Our target is the SRCR domain of a scavenger receptor cysteine-rich domain superfamily protein from the sea star Patiria pectinifera.

Target sequence: IRLVSGNQREFGAVELLVDSQWGSICADNWGPNEGAVACKQLGYCAAKGTQKGLQPARTQGKMHFSSMNCTGSESRLRDCVHTYGGYTCNGLVFEAVVQCK

Starting antibody Fv, heavy chain (HC) then light chain (LC), each numbered sequentially along its own chain: VH: EVQLVESGGGVVQPGRSLRLSCAASGFTFSIYDMHWVRQAPGKGLEWVAVILYSEGKKYYADSVKGRFTISRDNSKSTLYLQMNNLRAEDTAVYYCARDAPDFDKNESVEGGQIGYWGQGTLVTVSS VL: QSVLTQPPSVSAAPGQKVTISCSGSSSNIGKAAVSWYQQLPGTAPKLLIYDDKKRPSGIPDRFSGSKSGTSATLGITGLQTGDEADYYCGTLDVSKIVNVFGGGTKLTVL

Co-folded model of the target and the binder:
């Protein structure tokens, strides 16, 4: 897991490494529970906030997961309910953004 | 508190150029998308352009595409609008605007919404 | 011709309620969050409602928002004379990656 596109270490768009390829997460169900799991997986204490960030160029790239639905207590985003896929979001232009603390 | 202060407005002739600046303070400038929105006298709001927090991706309204350039300098917390080949229909108050309200730990916020507005700077294009 | 359609004006007496409609399409209101902006006379706009129905800090709960399909509604209850303003809806058109606004609604109290 990593944060990209930001200019601060604790802020950015979430990417996951699957089969030696970095890919993003569709923001179709991205919220505070998903942000909390992402920040914990990154080694932070919590998420300060989440956003569905406008990034059309990135949402047309590699997507590993969509419809991410976490309880907030999972150890990794992959352990949350999700749809696995290697394609773009269905016309959505928002990426999964988090600020950790 | 969030503050956005526009400058650089004035009266110019058609075909000329003008550069607007917006000094931002009270928030971490580099993590927010930034907009310009204009309002012609007595008219409604018209979105002009956005520059995203990530590496300067830019989008424009059709009415200004090719003539206006939005840019930012994160080290100076400043947003810019370069306006070339100005036309009479570009006469408006130009607002600097920050995308999205502040991050909230209880709710996700969708981008593409204006959280904060400056007071505006007037551009008048007339012969 | 605004992409989002609002009534040009609405009016009601102090203490009453009013709704302001905003009609769009499947490429804007149908796919992106709706926000509402209040512009008091002689001032810059300010955010009133975001993410269809959320209120920023400092906005009283007599202001409310809702969305159904490709339409959105701003509700204002307990009208006060200080609510006289222009109100704009706004959203993102995801097909073109542009923000769009309604034409604005002038609210007159009494």
């Amino acid at each position: 897991i990593r944060l990209v596109s930001g200019n601060q270490r604790e802020f950015g768009a979430v990417e996951l490494l699957v089969d030696s390829q970095w890919g993003s997460i569709c923001a179709d169900n991205w919220g505070p529970n998903e942000g909390a799991v992402a920040c914990k997986q990154l080694g932070y204490c919590a998420a300060k906030g989440t956003q569905k960030g406008l990034q059309p160029a990135r949402t047309q790239g590699k997507m590993h997961f969509s419809s991410m639905n976490c309880t907030g207590s999972e150890s990794r985003l992959r352990d949350c309910v999700h749809t696995y896929g290697g394609y773009t979001c269905n016309g959505l232009v928002f990426e999964a953004v988090v600020q950790c603390k | 508190e969030v503050q956005l202060v526009e400058s650089g407005g004035g009266v110019v002739q058609p075909g000329r150029s003008l550069r607007l600046s917006c000094a931002a303070s009270g928030f971490t400038f580099s993590i927010y998308d930034m907009h310009w929105v204009r309002q012609a006298p007595g008219k409604g709001l018209e979105w002009v352009a956005v520059i995203l927090y990530s590496e300067g991706k830019k989008y424009y309204a059709d009415s200004v595409k090719g003539r206006f350039t939005i840019s930012r300098d994160n080290s100076k917390s400043t947003l810019y609008l370069q306006m070339n080949n100005l036309r009479a229909e570009d006469t408006a108050v130009y607002y600097c605007a920050r995308d999205a309200p502040d991050f909230d730990k209880n709710e996700s916020v969708e981008g593409g919404q204006i959280g904060y507005w400056g007071q505006g700077t007037l551009v008048t294009v007339s012969s | 011709q605004s992409v989002l359609t609002q009534p040009p004006s609405v009016s009601a007496a102090p203490g009453q309620k009013v709704t302001i409609s905003c009609s769009g399409s499947s490429s804007n209101i149908g796919k992106a969050a709706v926000s509402w902006y209040q512009q008091l006379p002689g001032t810059a706009p300010k955010l009133l409602i975001y993410d269809d129905k959320k209120r920023p800090s400092g906005i009283p709960d007599r202001f409310s928002g809702s969305k159904s399909g490709t339409s959105a509604t701003l509700g204002i209850t307990g009208l006060q004379t200080g609510d006289e303003a222009d109100y704009y809806c706004g959203t993102l058109d995801v097909s073109k990656i542009v923000n769009v606004f309604g034409g604005g609604t002038k609210l007159t109290v009494l």

Every structure and every verdict on binding here comes from computation, and nothing was measured in a laboratory.

What happens if two CDR-H3 residues change together, HC V109T/G111E? No change in binding is predicted, so the starting design remains the best design so far and neither edit is carried forward. Before the edits, V109 and G111 each pair backbone to backbone with the target's K52. T109 keeps that pairing and adds one with T50, while E111 keeps its own and lays a longer side chain against G53, L54 and F94. Meanwhile HC Y53 loses its hydrogen bond to E95. Perhaps the gains and the loss offset each other.

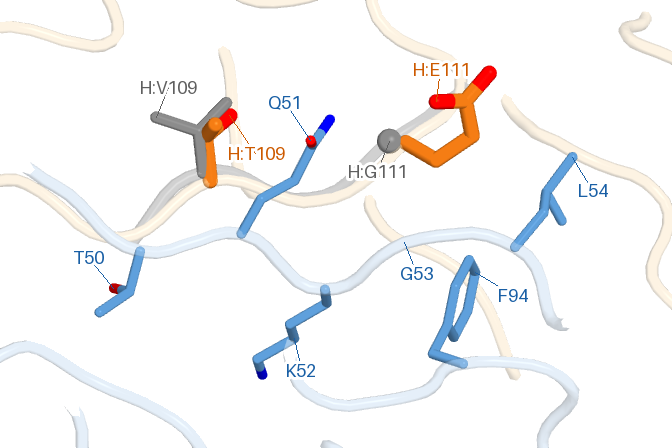
Close-up of HC V109T/G111E, with the old side chains gray, the new ones orange and the target's T50, Q51, K52, G53, L54 and F94 blue. The close-ups each come from a single predicted structure, whose polar contacts are dashed; the text goes by what most predictions agree on, which may be fewer bonds.

Now take one residue from CDR-H2 and one from CDR-H3: what does HC Y53A/E110D do? The pair is predicted to impair binding severely, and the best design so far stands. Y53 had rested against the target's S5, G6 and F11 and hydrogen-bonded to E95; E110 had sat against K52 and F94. After the edits, the model places neither residue with confidence. Alanine has no aromatic ring or hydroxyl to replace what tyrosine offered, which probably matters, but the round cannot separate that from the shortened acid at 110.

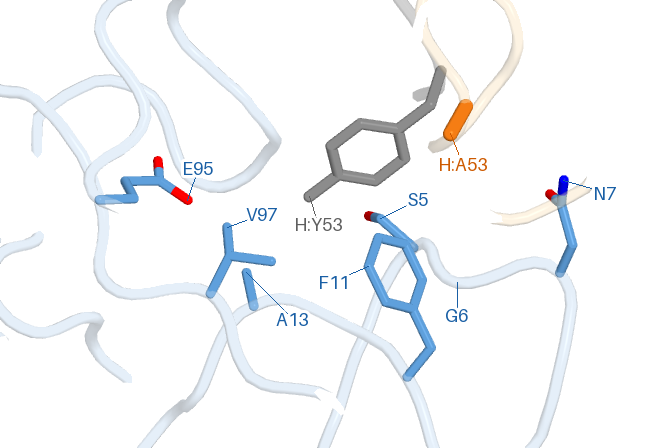
Close-up of HC Y53A beside the target's S5, G6, F11, E95 and V97.

Suppose CDR-H1 gains a negative charge while CDR-H3 gains a proline: where does HC T28D/G111P lead? Binding is predicted to stay about level, so the best design so far is unchanged. D28 forms a hydrogen bond to the target's Q8, which T28 only grazed. P111 gives up the backbone pairing with K52 but gains side-chain contact with K52, L54 and F94. Elsewhere, HC Y53 loses its bond to E95, and LC V94 and I97 both come away from V93. Contacts made and contacts lost may roughly cancel.

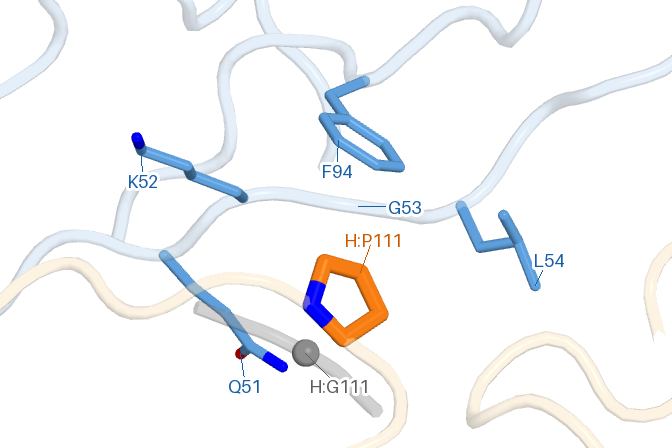
Close-up of HC G111P beside the target's K52, G53, L54 and F94.

What if two small CDR-H3 residues each grow by one methyl group, HC S108T/G111A? This pair is predicted to improve binding, and both edits are carried forward in a new best design so far. S108 made one hydrogen bond, to the backbone of the target's W30. T108 keeps it, adds another to T50, and touches T50, Q51 and K52. A111 retains the backbone pairing with K52 and now meets G53. The bond from HC Y53 to E95 is lost again, evidently without cancelling the gain. A little extra bulk without loss of polarity may suit this strand, though the credit belongs to the pair.

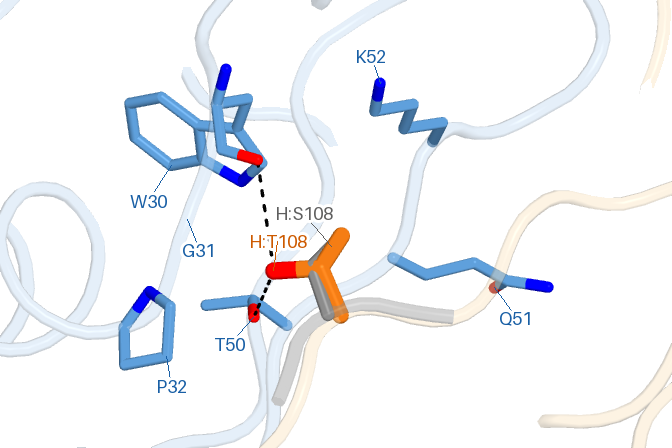
Close-up of HC S108T beside the target's W30, T50, Q51 and K52.

Turn to the light chain: can a greasy CDR-L3 residue become a charged one, LC I97R? It can, with no predicted difference in binding, and the edit is not kept. I97 lies against the target's L54 and V93. R97 still covers both, reaches A57, and hydrogen-bonds to the backbone of Q55, while HC Y59 gains a bond to the backbone of A57. Arginine's long side chain can make both greasy and polar contacts, which may be why the swap is tolerated. The added bonds bring no predicted benefit.

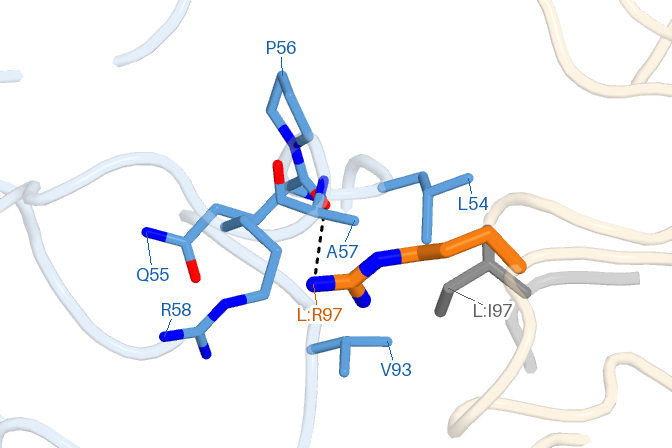
Close-up of LC I97R beside the target's L54, Q55, A57 and V93.

How does CDR-H3 respond when an aromatic ring gives way to a flexible chain and a neighbor gains a hydroxyl, HC F103M/A111S? The prediction barely moves, and the best design so far keeps F103 and A111. F103 touches the target's F11, G49, Q51 and Q99; M103 holds all but Q99. S111 keeps the backbone pairing with K52 and the contact with G53, and adds hydrogen bonds to Q51 and to the backbone of K52. Methionine is also large and greasy, so it plausibly fills much of the same space.

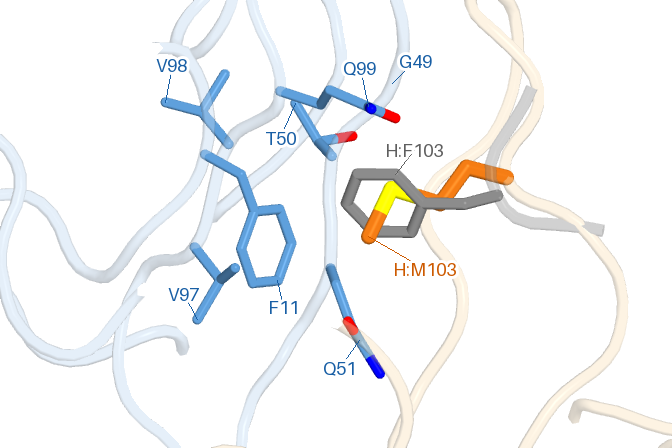
Close-up of HC F103M beside the target's F11, G49, Q51 and Q99.

We have met the next edit in company; what does HC T28D do alone, on the current best? Its predicted effect on binding is nil, so T28 stays. As before, the aspartate hydrogen-bonds to the target's Q8, where threonine had only grazed it. One new polar contact at the edge of CDR-H1 need not mean tighter predicted binding, perhaps because a bond exposed to water repays little.

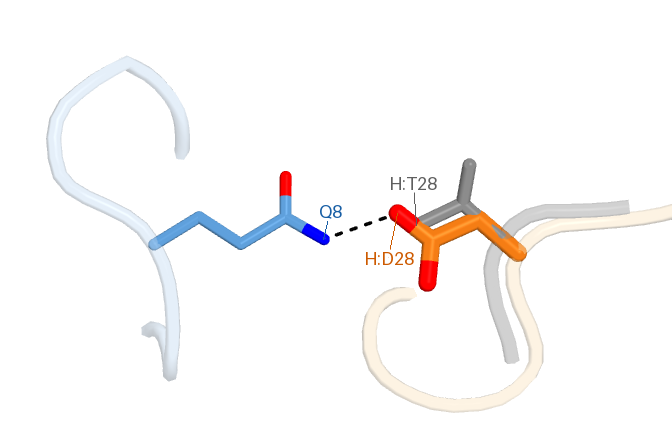
Close-up of HC T28D beside the target's Q8.

What if CDR-H3 trades a hydroxyl for a greasy branch while CDR-L1 loses a positive charge, HC T108I/LC K31T? The design is predicted to bind far more weakly, and both edits are dropped. T108 had hydrogen bonds to T50 and to the backbone of W30. I108 has neither, though it touches W30, G31, T50, Q51 and K52. On the light chain, K31 had only brushed G91, L92 and F94, and T31 settles on L92. The likeliest reading is that greasy contact does not repay the lost hydrogen bonds, but the edits were not tested apart.

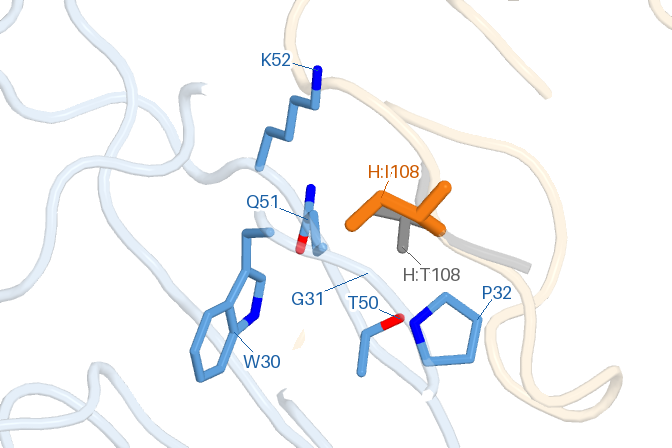
Close-up of HC T108I beside the target's W30, G31, T50, Q51 and K52.

Could CDR-H2 profit from more greasy surface, through HC S54L/Y59I? No gain or loss is predicted, and the best design so far carries on as it was. S54 sits against the target's S5, and L54 extends that contact to V4. Position 59 has no steady contact with the target in this design, before or after. HC I31 reaches Q8 and LC K31 bonds to the backbone of N90, while HC Y53 drops G6. Leucine's extra contact may be worth little on so polar a neighbor as S5.

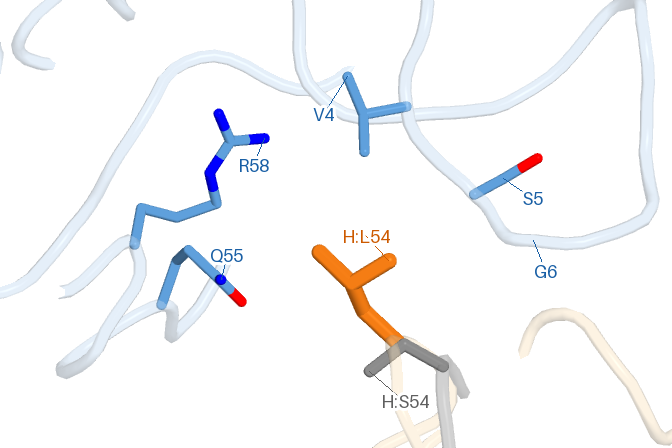
Close-up of HC S54L beside the target's V4 and S5.

Now one edit adds a negative charge in CDR-H1 and another removes one in CDR-H3: what comes of HC S30D/D104L? Predicted binding holds steady, and neither edit is kept. D30 packs against the target's N7 and hydrogen-bonds to Q8, both of which S30 only brushed. D104 had grazed K48; L104 lies on K48 and Q99, while HC F103 lets go of Q99. The backbone of HC E107 also gains a bond to T50. Leucine offers contact but no charge to match K48, so the two effects may balance.

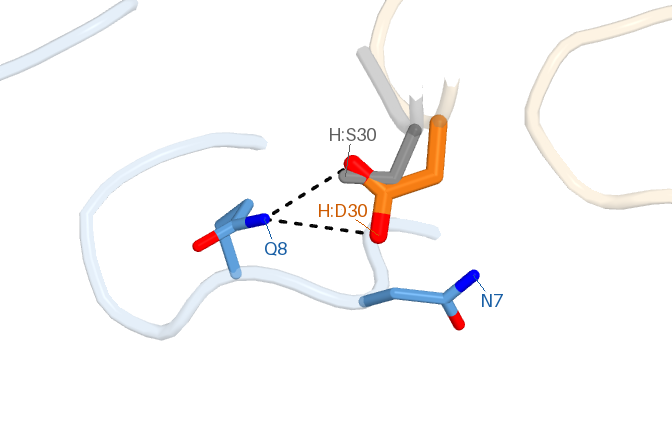
Close-up of HC S30D beside the target's N7 and Q8.

And if the phenyl ring in CDR-H3 is cut down to a hydroxyl, with an arginine placed in CDR-H2, HC Y59R/F103S? Again no real change is predicted, and the best design so far stays put. That is surprising, because F103 touches the target's F11, G49, Q51 and Q99, whereas S103 merely brushes T50. R59, like Y59, finds no steady partner. HC I31 does reach Q8, and the backbone of E107 bonds to T50, but these contacts hardly explain how so much lost surface goes unpunished.

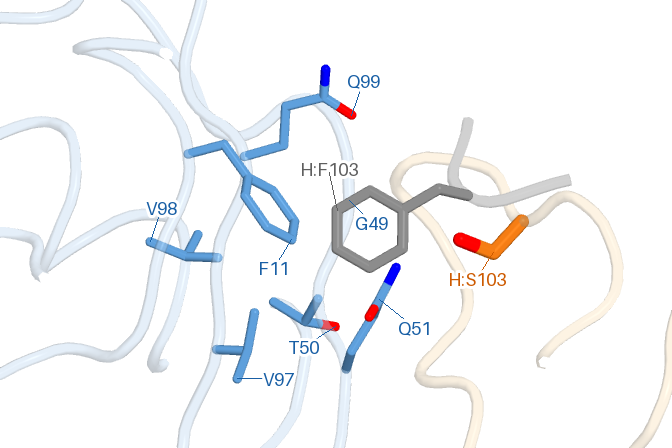
Close-up of HC F103S beside the target's F11, G49, T50, Q51 and Q99.

What does a tryptophan bring to CDR-L3, alongside a leucine in CDR-H2, in HC Y59L/LC V94W? The pair is predicted to impair binding, so both edits are left behind. V94 sits on the target's V93; W94 moves to F94 instead. Its neighbor LC I97 then loses both L54 and V93, while L59 still has no steady contact. The bulk of tryptophan may crowd out the greasy contacts beside it, although the leucine's share is unknown.

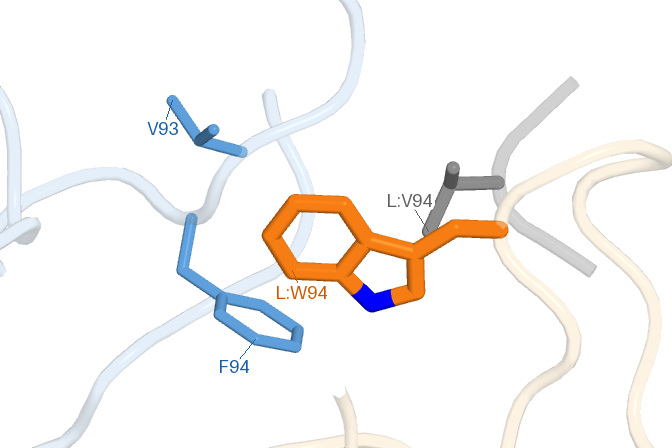
Close-up of LC V94W beside the target's V93 and F94.

Back in CDR-H3, what if one side chain shrinks as another grows, HC T108A/A111I? This combination is predicted to bind more weakly, and T108 and A111 remain. A108 loses the bond to the backbone of W30 and touches only T50, to which its own backbone now bonds. I111 keeps the pairing with K52 and spreads over Q51, G53, L54 and F94. The added greasy contact evidently does not rescue the pair; the missing hydroxyl at 108 is a plausible cause, not an isolated one.

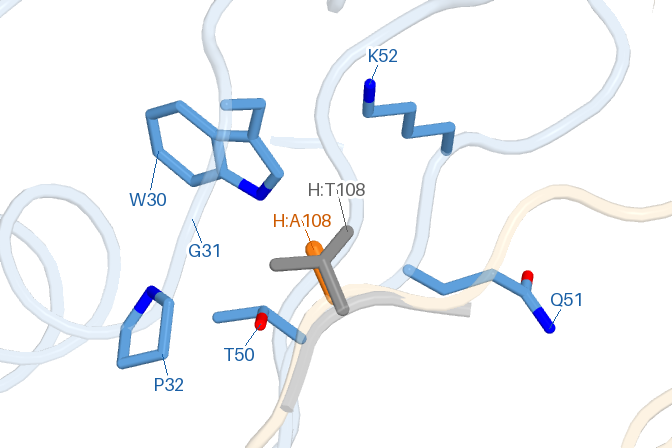
Close-up of HC T108A beside the target's W30, T50, Q51 and K52.

What of a large ring in CDR-H2 with a proline in CDR-H3, HC Y59W/A111P? Weaker binding is predicted, and the best design so far is untouched. W59 finds no steady contact. P111 swaps the backbone pairing with K52 for side-chain contact with K52, L54 and F94, and LC V94 leaves V93. New bonds from HC S30 to Q8 and from LC K31 to the backbone of N90 do not make up the difference. The lost pairing may contribute, but proline at 111 also appeared in an earlier pair with no predicted penalty.

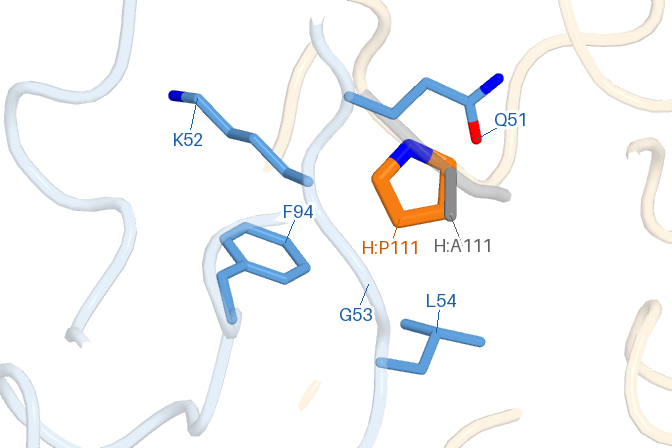
Close-up of HC A111P beside the target's K52, G53, L54 and F94.

Suppose CDR-H1 takes on an aromatic ring and the CDR-H3 glutamate is shortened: how does HC S30F/E110D fare? It is predicted to impair binding, and neither edit is carried forward. F30 packs against the target's Q8, which S30 had only brushed. D110 stays on K52 but no longer reaches F94, as its shorter side chain would suggest. HC Y53 also loses G6 and S54 loses S5, while LC L92 gains L54. Which edit does the harm cannot be told.

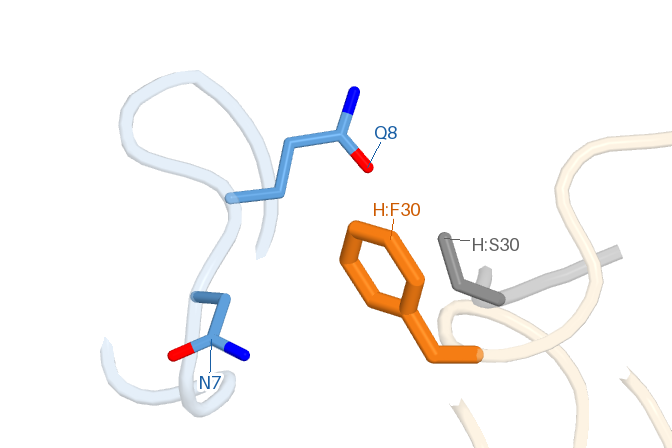
Close-up of HC S30F beside the target's N7 and Q8.

Can edits matter where the binder hardly meets the target, as with HC G56D/K57Q in CDR-H2? Here the pair is predicted to bind more tightly, and both edits enter the new best design so far. Neither G56 nor D56 has a steady contact, and position 57 only grazes the target, K57 at Q55 and P56, Q57 at P56 alone. The one gain is next door, where HC E55 hydrogen-bonds to N7. That is a thin explanation, and the contacts leave most of the improvement unaccounted for.

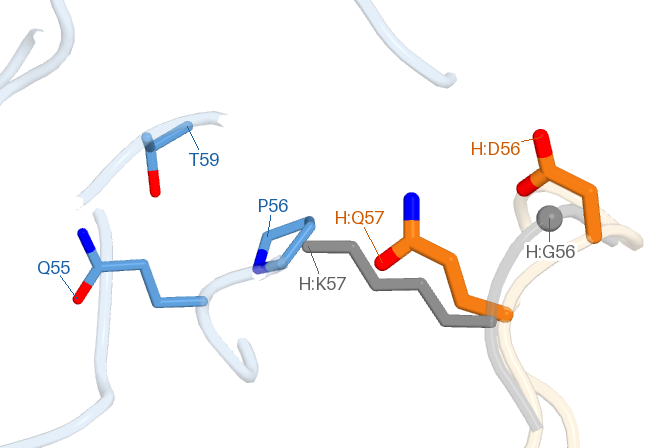
Close-up of HC G56D/K57Q near the target's Q55 and P56.

What if a CDR-H3 proline with no steady contact becomes a polar residue, HC P101N? Tighter binding is predicted, and this single edit joins the best design so far. N101 hydrogen-bonds to the backbone of the target's T50 and rests on Q51. Around it, HC D99 bonds to Q51, F103 pairs its backbone with G49 while giving up Q99, and Y53 reaches V97. A side chain able to hydrogen-bond likely suits this polar stretch better than proline's greasy ring.

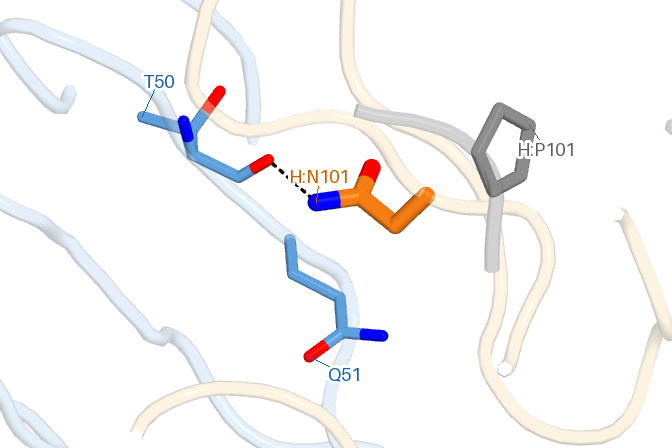
Close-up of HC P101N beside the target's T50 and Q51.

Finally, do larger versions of two residues help, HC I31W/N101Q? They are predicted to impair binding, so I31 and N101 stay. W31 keeps the target's F11 and adds Q99 and a hydrogen bond to Q8. Q101 repeats both contacts made by N101. The losses lie elsewhere: HC Y53 and F103 leave V97, and F103's backbone pairing with G49 disappears. Extra size may disturb neighbors that were already well placed, though the round does not say which edit is responsible.

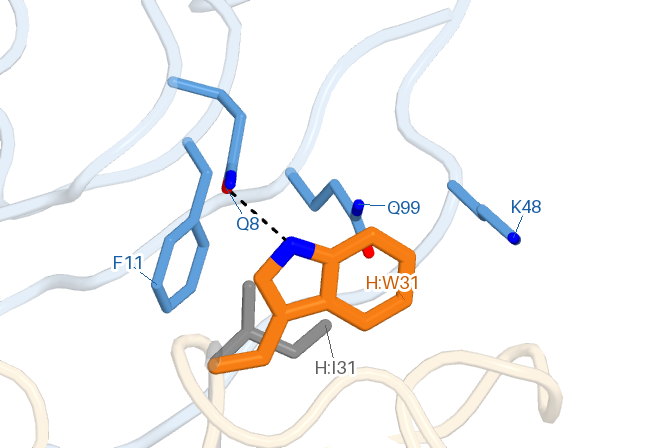
Close-up of HC I31W beside the target's Q8, F11 and Q99.

The best design overall therefore carries HC G56D, K57Q, P101N, S108T and G111A, and it is predicted to bind far more tightly than the starting design.

Final design, HC then LC: VH: EVQLVESGGGVVQPGRSLRLSCAASGFTFSIYDMHWVRQAPGKGLEWVAVILYSEDQKYYADSVKGRFTISRDNSKSTLYLQMNNLRAEDTAVYYCARDANDFDKNETVEAGQIGYWGQGTLVTVSS VL: QSVLTQPPSVSAAPGQKVTISCSGSSSNIGKAAVSWYQQLPGTAPKLLIYDDKKRPSGIPDRFSGSKSGTSATLGITGLQTGDEADYYCGTLDVSKIVNVFGGGTKLTVL

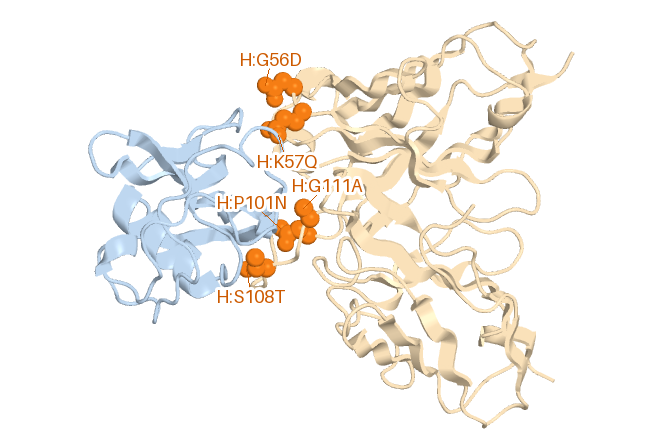
The whole final complex, with the target pale blue, the binder pale orange and the side chains that differ from the start shown as orange spheres.

So what does this target want from a binder? The predictions favor a CDR-H3 that runs along the strand from G49 to L54 with polar side chains and backbone pairing. At HC 101, asparagine has the clearest support, since it was tested alone; glutamine keeps its contacts but appeared only in a weaker pair. At HC 108, threonine is favored for combining a hydroxyl with modest bulk, while isoleucine and alanine both belonged to losing pairs. At HC 111, small alanine belongs to an improved pair and keeps the backbone pairing with K52; serine looks tolerable, and isoleucine and proline have come with losses on the current framework.

Keep the aromatic, hydroxyl-bearing Y53 in CDR-H2, which covers S5, G6 and F11, and the full-length acid E110, which reaches K52 and F94. Both cautions rest on paired edits. In the light chain, V94 and I97 cover the greasy patch around V93 and L54. Position 97 accepts arginine, but tryptophan at 94 is a risk.

What should be avoided is trading hydrogen bonds for greasy bulk along the T50 strand, or assuming that more contact means better binding. F103 makes many contacts, yet its replacements cost nothing in the predictions, and D28 gains a bond to Q8 without any predicted benefit. The helpful pair at HC 56 and 57 gives the opposite reminder: residues with little direct contact can still matter, for reasons the contacts do not show.